# Nanobody Variants at the Interface with an Excisionase-Family Protein

The target was an excisionase-family DNA binding domain-containing protein from Ruminococcus.

Target sequence: MDDTSEITETEESQPNTNDVYHTMFADYPDIVGAKQLCEMLDLKYRTVCKFVREGKIPRMPHGRKIRVAKIEVINYVLQRAQNKP

Starting nanobody sequence: QGQLVESGGGLVQPGGSLRLSCADAGSTSSTGIMAWYRQAPGKERELVARITSGGTTYYADFVKGRFTISRDNAKSTLYLQMNSLKPEDTAMYYCARFGFEGGEFTSYWGQGTRVTVSA

Here is the predicted structure of the unmutated complex.
């Protein structure tokens, strides 16, 4: 927080990490399914299902089909990209 | 740690063709999603096309069959064949790569290659 708090108007005009991933996934809907998750994360279907079942990526609570908010996918990616878990 | 280098841009007449290439000079990995984005002066960067490591493709609506994305996983190289070019295709074209490498989700962007479509 303190290390990045000095950024000014000129530096803030450039895309930050959140903006980059929003741009990368802009063509996906706000709610995505398992197939789209495979494409977005370049993971096999079984791995995506495991991530959702284990709660690594929060899913919509109802229904048998996997439905995930795109923002949750982006948040997961950001967490892993910045902090070697 | 990848380092993407685009090439193949230039000046071309409307209706002409260009083939863009993007080489990953800093990595031999062939994993991850690769994509082309473009940005015209005064406009936001927009997705042009995307291809997964398994070869599944997606194209933005404005492409309308004129462009073809492909990748050579053995050479870690991404291509964009651009046909029937129009003045509105004038932009900086950027290569991007993202996905899991060694347990980490990474993203890289190239410096861009300029495409100018003008009479």
């Amino acid at each position: 927080m303190d290390d990045t708090s000095e950024i000014t108007e000129t530096e803030e005009s450039q895309p930050n990490t959140n903006d980059v991933y929003h741009t990368m996934f802009a063509d996906y809907p706000d709610i995505v399914g398992a197939k789209q998750l495979c494409e977005m994360l370049d993971l096999k279907y079984r791995t995506v299902c495991k991530f959702v079942r284990e709660g690594k990526i929060p899913r919509m609570p109802h229904g048998r089909k996997i439905r995930v908010a795109k923002i949750e996918v982006i948040n997961y990616v950001l967490q892993r990209a910045q902090n070697k878990p | 740690q990848g380092q993407l280098v685009e090439s193949g841009g230039g000046l071309v007449q409307p209706g002409g063709s260009l083939r863009l290439s993007c080489a990953d000079a800093g990595s031999t990995s062939s994993t991850g999603i690769m994509a082309w984005y473009r940005q015209a002066p005064g406009k936001e960067r927009e997705l042009v096309a995307r291809i997964t490591s398994g070869g599944t493709t997606y194209y933005a609506d404005f492409v309308k069959g004129r462009f073809t994305i492909s990748r050579d996983n053995a050479k870690s190289t991404l291509y964009l064949q651009m046909n029937s070019l129009k003045p509105e295709d004038t932009a900086m074209y950027y290569c991007a790569r993202f996905g899991f490498e060694g347990g980490e989700f990474t993203s890289y962007w190239g410096q861009g290659t300029r495409v100018t479509v003008s009479a």

All structures and binding effects described here were predicted computationally, and none is an experimental observation.

## Contacts around target Met24, Asp27 and Met40

In the first round, the binder (numbered sequentially, like the target) received two mutations, isoleucine 33 to leucine and threonine 106 to glutamine. The predicted outcome was no appreciable change in binding. In CDR1, Ile33 had rested against target Met40 and Asp42, whereas leucine lay against Met24, suggesting an even exchange between similar hydrophobic side chains. Position 106 in CDR3 made no lasting contact as either residue. The starting design remained the parent sequence, on which the next mutation was made.

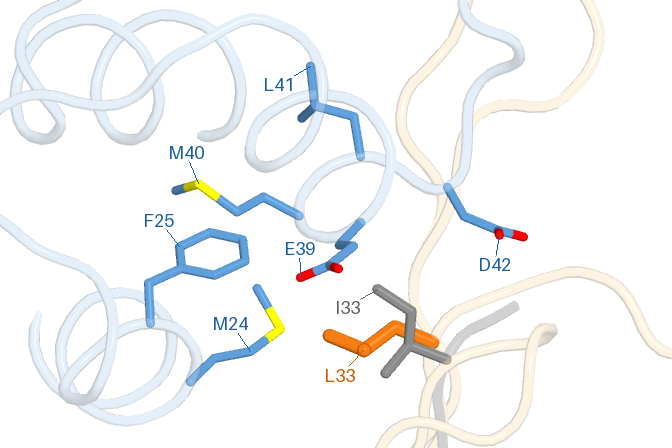
Isoleucine 33 to leucine is shown near target Met24, Met40 and Asp42, with the old side chain gray, the new one orange and target residues blue. The close-ups each come from a single predicted structure, whose polar contacts are dashed; only those that persist from model to model count as bonds in the text.

Mutating arginine 50 to serine probably impaired binding, according to the prediction. In CDR2, Arg50 had formed a salt bridge with target Asp27 and had both hydrogen bonded to and leaned on Tyr28. The variant could not be placed reliably on the target, but a short, uncharged serine would be unlikely to replace those interactions. Arginine was retained.

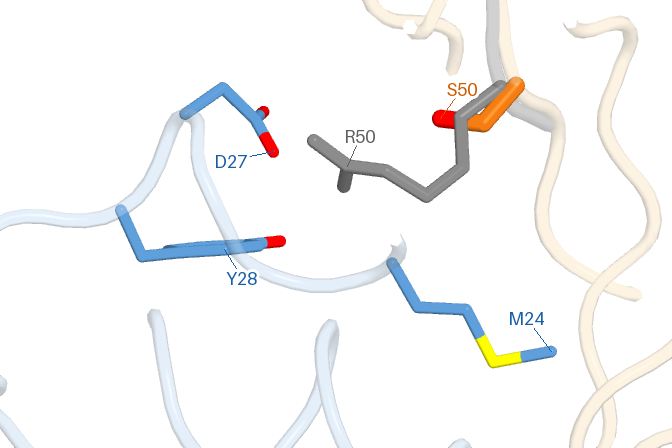
Arginine 50 to serine is shown near target Met24, Asp27 and Tyr28, with the variant laid onto the earlier design's pose.

In models of the complex, a variant combining isoleucine 33 to leucine with phenylalanine 98 to proline bound less favorably than the parent sequence. Its position on the target was uncertain, and it was set aside. Because leucine had already been tolerated, suspicion fell on the proline, which removed an aromatic contact with target Met24 and may have distorted the CDR3 backbone.

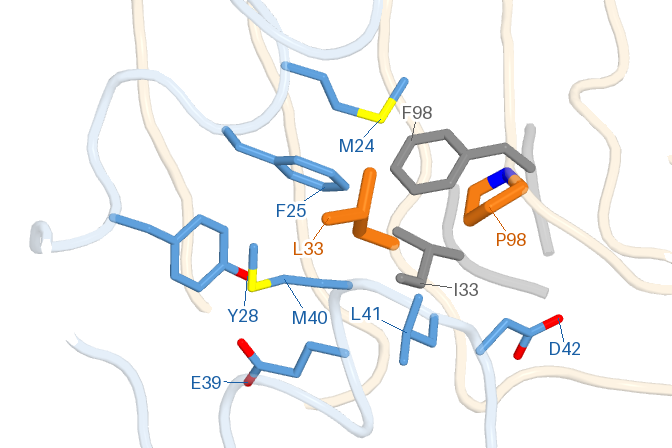
Isoleucine 33 to leucine and phenylalanine 98 to proline are shown with target Met24, Phe25, Met40 and Asp42.

Carrying arginine 50 to tyrosine and tyrosine 58 to alanine, the binder formed a weaker predicted interaction than the parent sequence. Both original residues had engaged target Asp27, Arg50 through its charge and Tyr58 through close packing. No dependable arrangement emerged for the variant, so loss of this hold on Asp27 was only a plausible explanation. Neither mutation was kept.

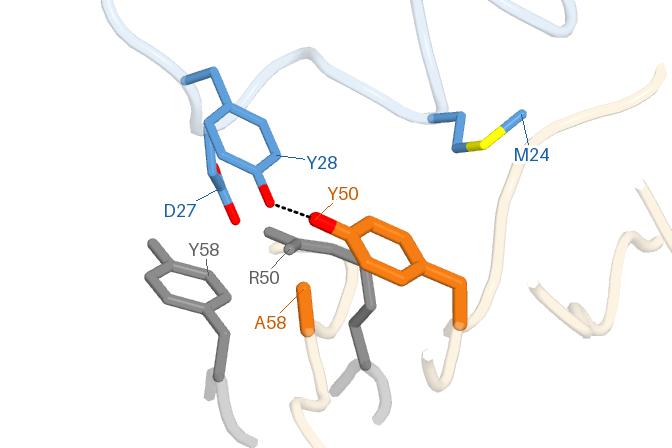
Arginine 50 to tyrosine and tyrosine 58 to alanine are shown beside target Met24, Asp27 and Tyr28.

## The loops facing target Glu39 and Arg80

When threonine 56 to histidine was introduced, predicted binding improved greatly. Threonine had made no persistent contact, whereas the longer histidine hydrogen bonded to target Glu39, whose carboxylate is a good partner for an imidazole NH.

The binder also shifted on the target. Its Tyr37 and Arg50 gained hydrogen bonds to the backbone of target Val20 and Met24, respectively, and its Leu47 met target Thr23. Meanwhile, Ile33 left target Asp42, and Arg50 lost its hydrogen bond to target Tyr28. The benefit may therefore have come from the repositioning as well as the new bond. This variant became the parent sequence.

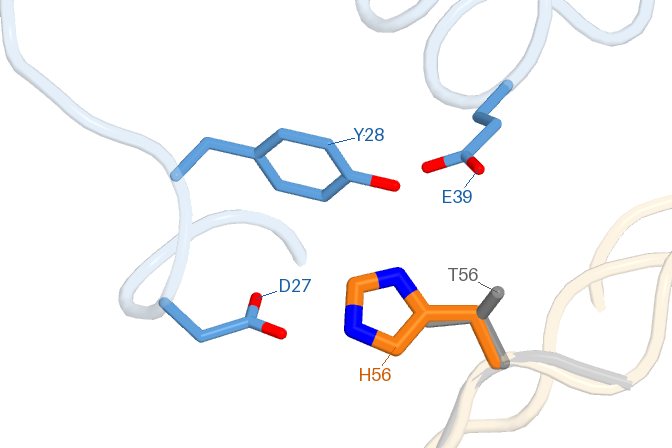
Threonine 56 to histidine is shown near target Asp27, Tyr28 and Glu39, with the old binder laid onto the new pose.

Following mutation of glycine 99 to leucine and glutamate 104 to aspartate, the modelled complex showed improved binding. In CDR3, Glu104 had lain against target Gln82. Aspartate preserved that contact and added a salt bridge to Arg80, perhaps because its shorter side chain positioned the charge better. Position 99 had no stable contact before or after, although leucine could have stiffened the loop. Elsewhere, Thr52 and His56 settled against target Glu39, and Phe105 against target Met24. The contributions of the two mutations could not be separated, and both were carried forward.

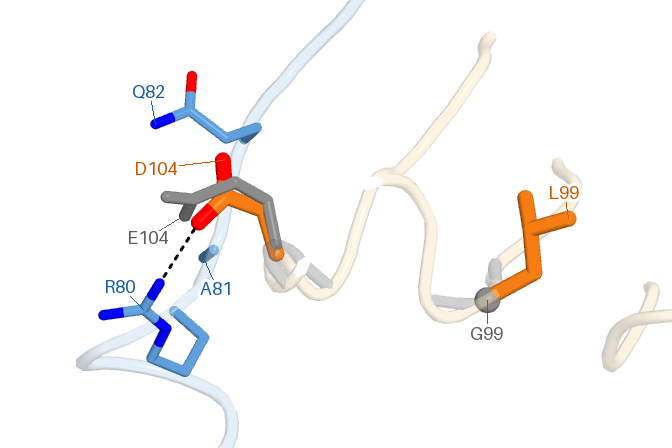
Glutamate 104 to aspartate and glycine 99 to leucine are shown with target Arg80, Ala81 and Gln82.

The next round changed threonine 52 to histidine, and the computed outcome was essentially unchanged binding. Histidine maintained the contact with target Glu39, hydrogen bonded to its backbone and reached Met40. However, the binder's His56 switched its hydrogen bond from target Glu39 to Asp27, Ile33 lost target Met40, and Tyr37 lost its bond to target Val20. The gains and losses apparently cancelled, and Thr52 stayed.

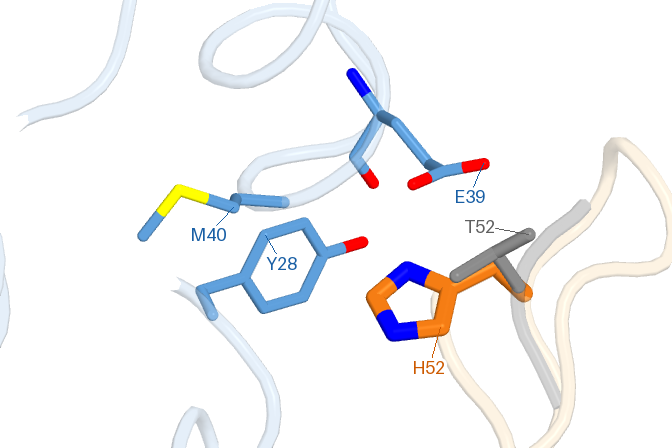
Threonine 52 to histidine is shown beside target Tyr28, Glu39 and Met40.

## CDR1 and the target's methionines

Threonine 31 to arginine together with isoleucine 33 to glutamate was predicted to impair binding severely. Thr31 had only grazed target Asp42, but Ile33 by now sat against Met24, Phe25 and Met40. The variant had no trustworthy placement and was discarded. Burying a carboxylate in that nonpolar patch would be costly, although a contribution from the arginine could not be excluded.

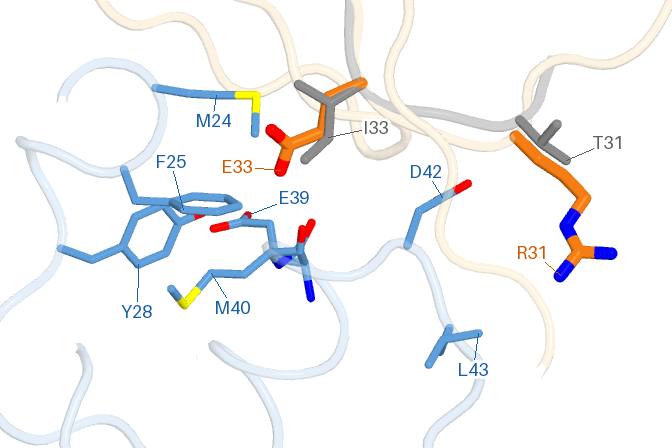
Isoleucine 33 to glutamate and threonine 31 to arginine are shown near target Met24, Phe25, Met40 and Asp42, with the variant laid onto the earlier design's pose.

In the modelled complex, the isoleucine 33 to phenylalanine variant bound less favorably than the parent sequence. The ring covered the same hydrophobic patch and extended to target Glu39. In CDR3, however, Phe100 lost target Leu41 and Tyr76, while Phe105 exchanged target Tyr21 for Tyr76. Extra bulk at position 33 seemed to disturb the fit of these other rings, and isoleucine was retained.

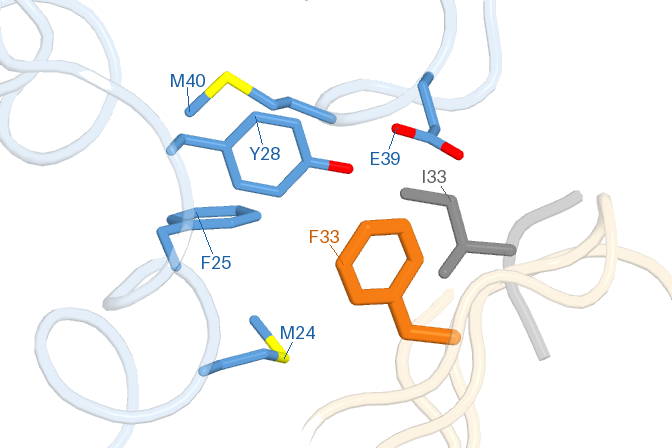
Isoleucine 33 to phenylalanine is shown with target Met24, Phe25, Glu39 and Met40.

## CDR3, its neighboring loops and the target's C-terminal strand

With tyrosine 108 mutated to leucine, the binder's predicted interaction was weaker than that of the parent sequence. Both side chains lay against target Lys84, so the contacts did not explain the decline. A flat aromatic ring may simply suit the long lysine side chain better. Tyr108 was kept.

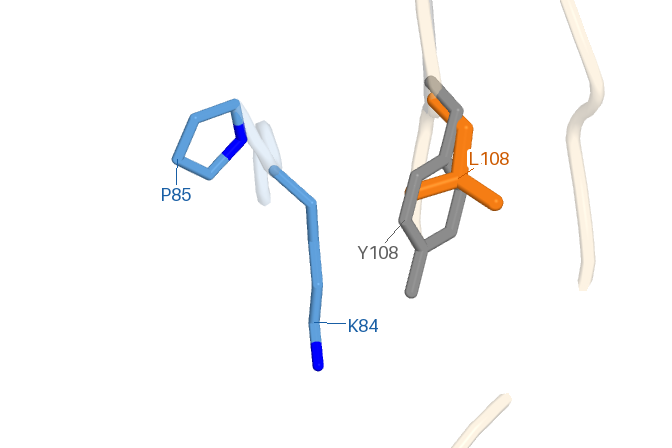
Tyrosine 108 to leucine is shown beside target Lys84 and Pro85.

When phenylalanine 98 to tyrosine and serine 107 to asparagine were introduced, computed binding weakened sharply. Phe98 had contacted target Val20, Tyr21 and Met24, and tyrosine gave up Val20 while reaching Phe25 and Val77. Asn107 preserved the backbone pairing with target Gln82 and Lys84 but lacked serine's hydrogen bond to Asn83. Despite some gains elsewhere, Phe100 again lost target Leu41 and Tyr76, and Phe105 lost target Tyr21. Either a hydroxyl among nonpolar residues or the missing bond could have been responsible, and both mutations were dropped.

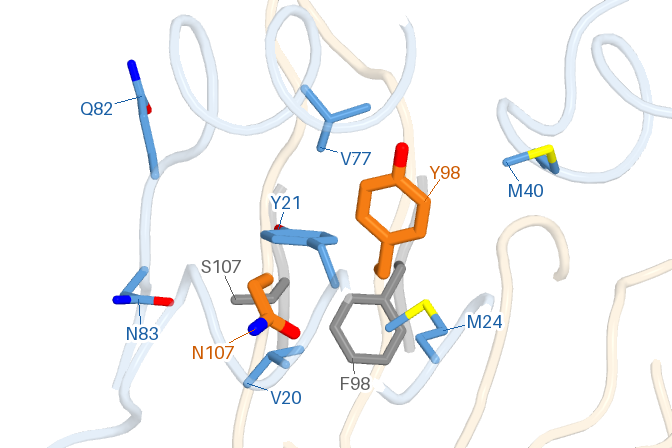
Serine 107 to asparagine and phenylalanine 98 to tyrosine are shown with target Val20, Tyr21, Met24, Gln82 and Asn83.

After mutation of threonine 31 to serine and glycine 103 to alanine, the complex showed improved predicted binding. The local contacts offered no clear reason, as position 31 still only brushed target Asp42 and the backbone at 103 still hydrogen bonded to target Arg80. Framework Trp109 gained contact with target Pro15, while Phe105 lost target Met24. Alanine may have restrained CDR3 usefully, but it was not tested alone. Both mutations entered the parent sequence.

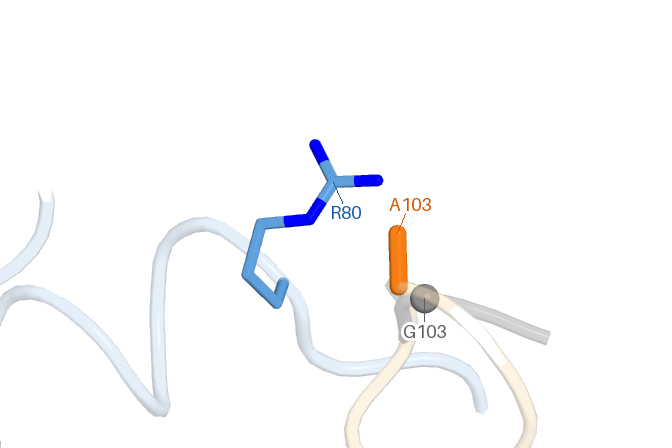
Glycine 103 to alanine is shown beside target Arg80.

The binder next received phenylalanine 105 to tyrosine and serine 107 to leucine. The outcome was a decline in predicted binding. Phe105 had nestled against target Tyr21, Val77 and Arg80, and the backbones of both binder residues had paired with the target from Arg80 to Lys84. That pairing disappeared, along with the bond to target Asn83. Tyr105 instead touched target Leu41 and Val77 and bonded to the Leu41 backbone, while Leu107 met target Val20. Phe100 also lost target Leu41 and Phe51. The new contacts apparently could not replace the strand pairing, and the variant was not adopted.

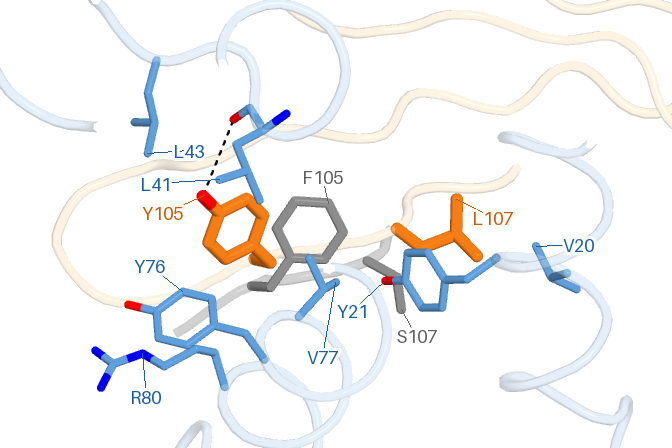
Phenylalanine 105 to tyrosine and serine 107 to leucine are shown with target Val20, Tyr21, Leu41, Val77 and Arg80.

Histidine 56 to asparagine combined with phenylalanine 105 to tyrosine probably made no difference to binding, as modelled. Asparagine, also a hydrogen bond donor, reproduced histidine's interactions with target Glu39. This time Tyr105 kept phenylalanine's contacts and backbone pairing and added target Met24, although Trp109 lost target Pro15. Leu107, alone or with the tyrosine, thus became the likelier cause of the preceding decline. The parent sequence was unchanged.

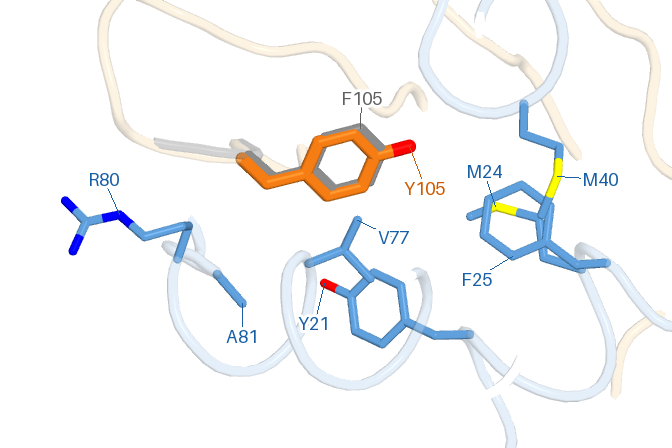
Phenylalanine 105 to tyrosine is shown near target Tyr21, Met24, Val77 and Arg80.

In the computed complex, the serine 31 to glycine variant bound about as favorably as the parent sequence. Both residues made only glancing contact with target Asp42, and Phe105 regained target Met24. The serine side chain appeared to contribute little, but without an improvement it was left in place.

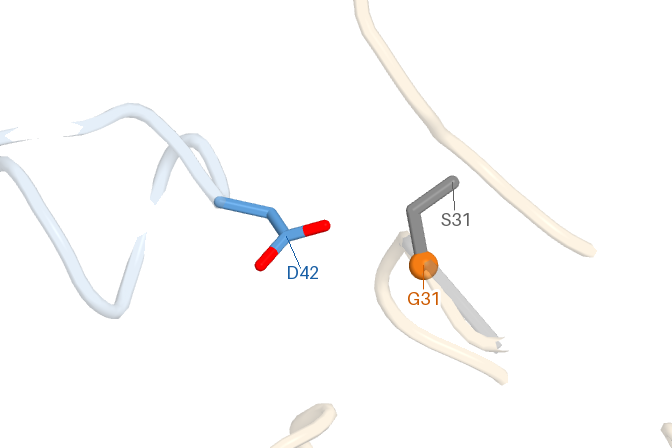
Serine 31 to glycine is shown beside target Asp42.

Carrying threonine 52 to histidine and serine 107 to tyrosine, the binder formed a far weaker predicted interaction than the parent sequence. His52 again bonded to the backbone of target Glu39 and touched Met40. Tyr107 kept the backbone pairing and spread over target Ala81, Gln82 and Asn83, but lost the hydrogen bond to Asn83. Ile33 also came away from target Met24, Phe25 and Met40. Since His52 alone had been neutral in an earlier parent sequence, the tyrosine or the combination was the more likely cause. Neither mutation was retained.

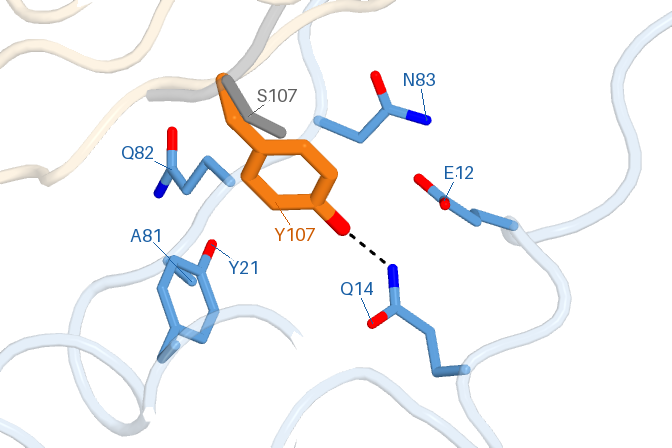
Serine 107 to tyrosine is shown with target Tyr21, Ala81, Gln82 and Asn83.

## The interface as a whole

The best design arose in the twelfth round and was predicted to bind far better than the start. It carried threonine 31 to serine, threonine 56 to histidine, glycine 99 to leucine, glycine 103 to alanine and glutamate 104 to aspartate.

Final sequence: QGQLVESGGGLVQPGGSLRLSCADAGSTSSSGIMAWYRQAPGKERELVARITSGGHTYYADFVKGRFTISRDNAKSTLYLQMNSLKPEDTAMYYCARFLFEGADFTSYWGQGTRVTVSA

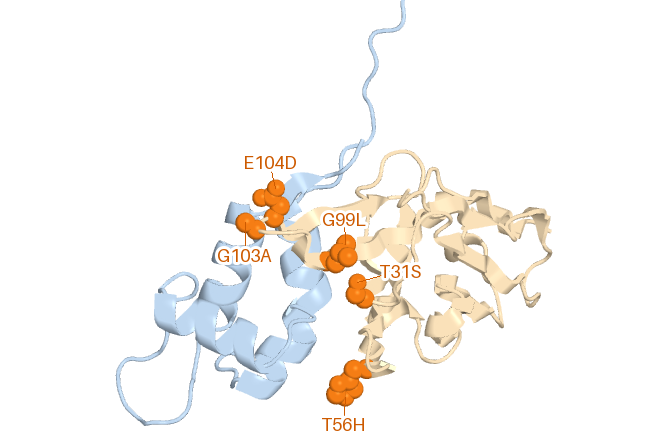
The final complex is shown with the target pale blue, the binder pale orange and the side chains that differ from the start as orange spheres.

The predictions favored a binder that combined hydrophobic packing with well-placed polar partners. Its aliphatic Ile33 covered target Met24, Phe25 and Met40, while Phe98, Phe100 and Phe105 lay against the target's helices. In CDR2, the preferred residues were arginine at 50, opposite target Asp27, and a hydrogen bond donor at 56, histidine or apparently asparagine, able to reach target Glu39. In CDR3, the favored arrangement paired the backbone at 105 and 107 with the target's C-terminal strand. It also placed Asp104 by target Arg80, the small Ser107 by target Asn83 and the aromatic Tyr108 by target Lys84. Leu99 and Ala103 accompanied improvements, though neither was tested alone.

The predictions argued against a bulky ring at binder position 33, removal of Arg50 and leucine at 108. Less certainly, because the mutations came in pairs, they also disfavored a negative charge at 33, proline or tyrosine at 98, and larger replacements for Ser107.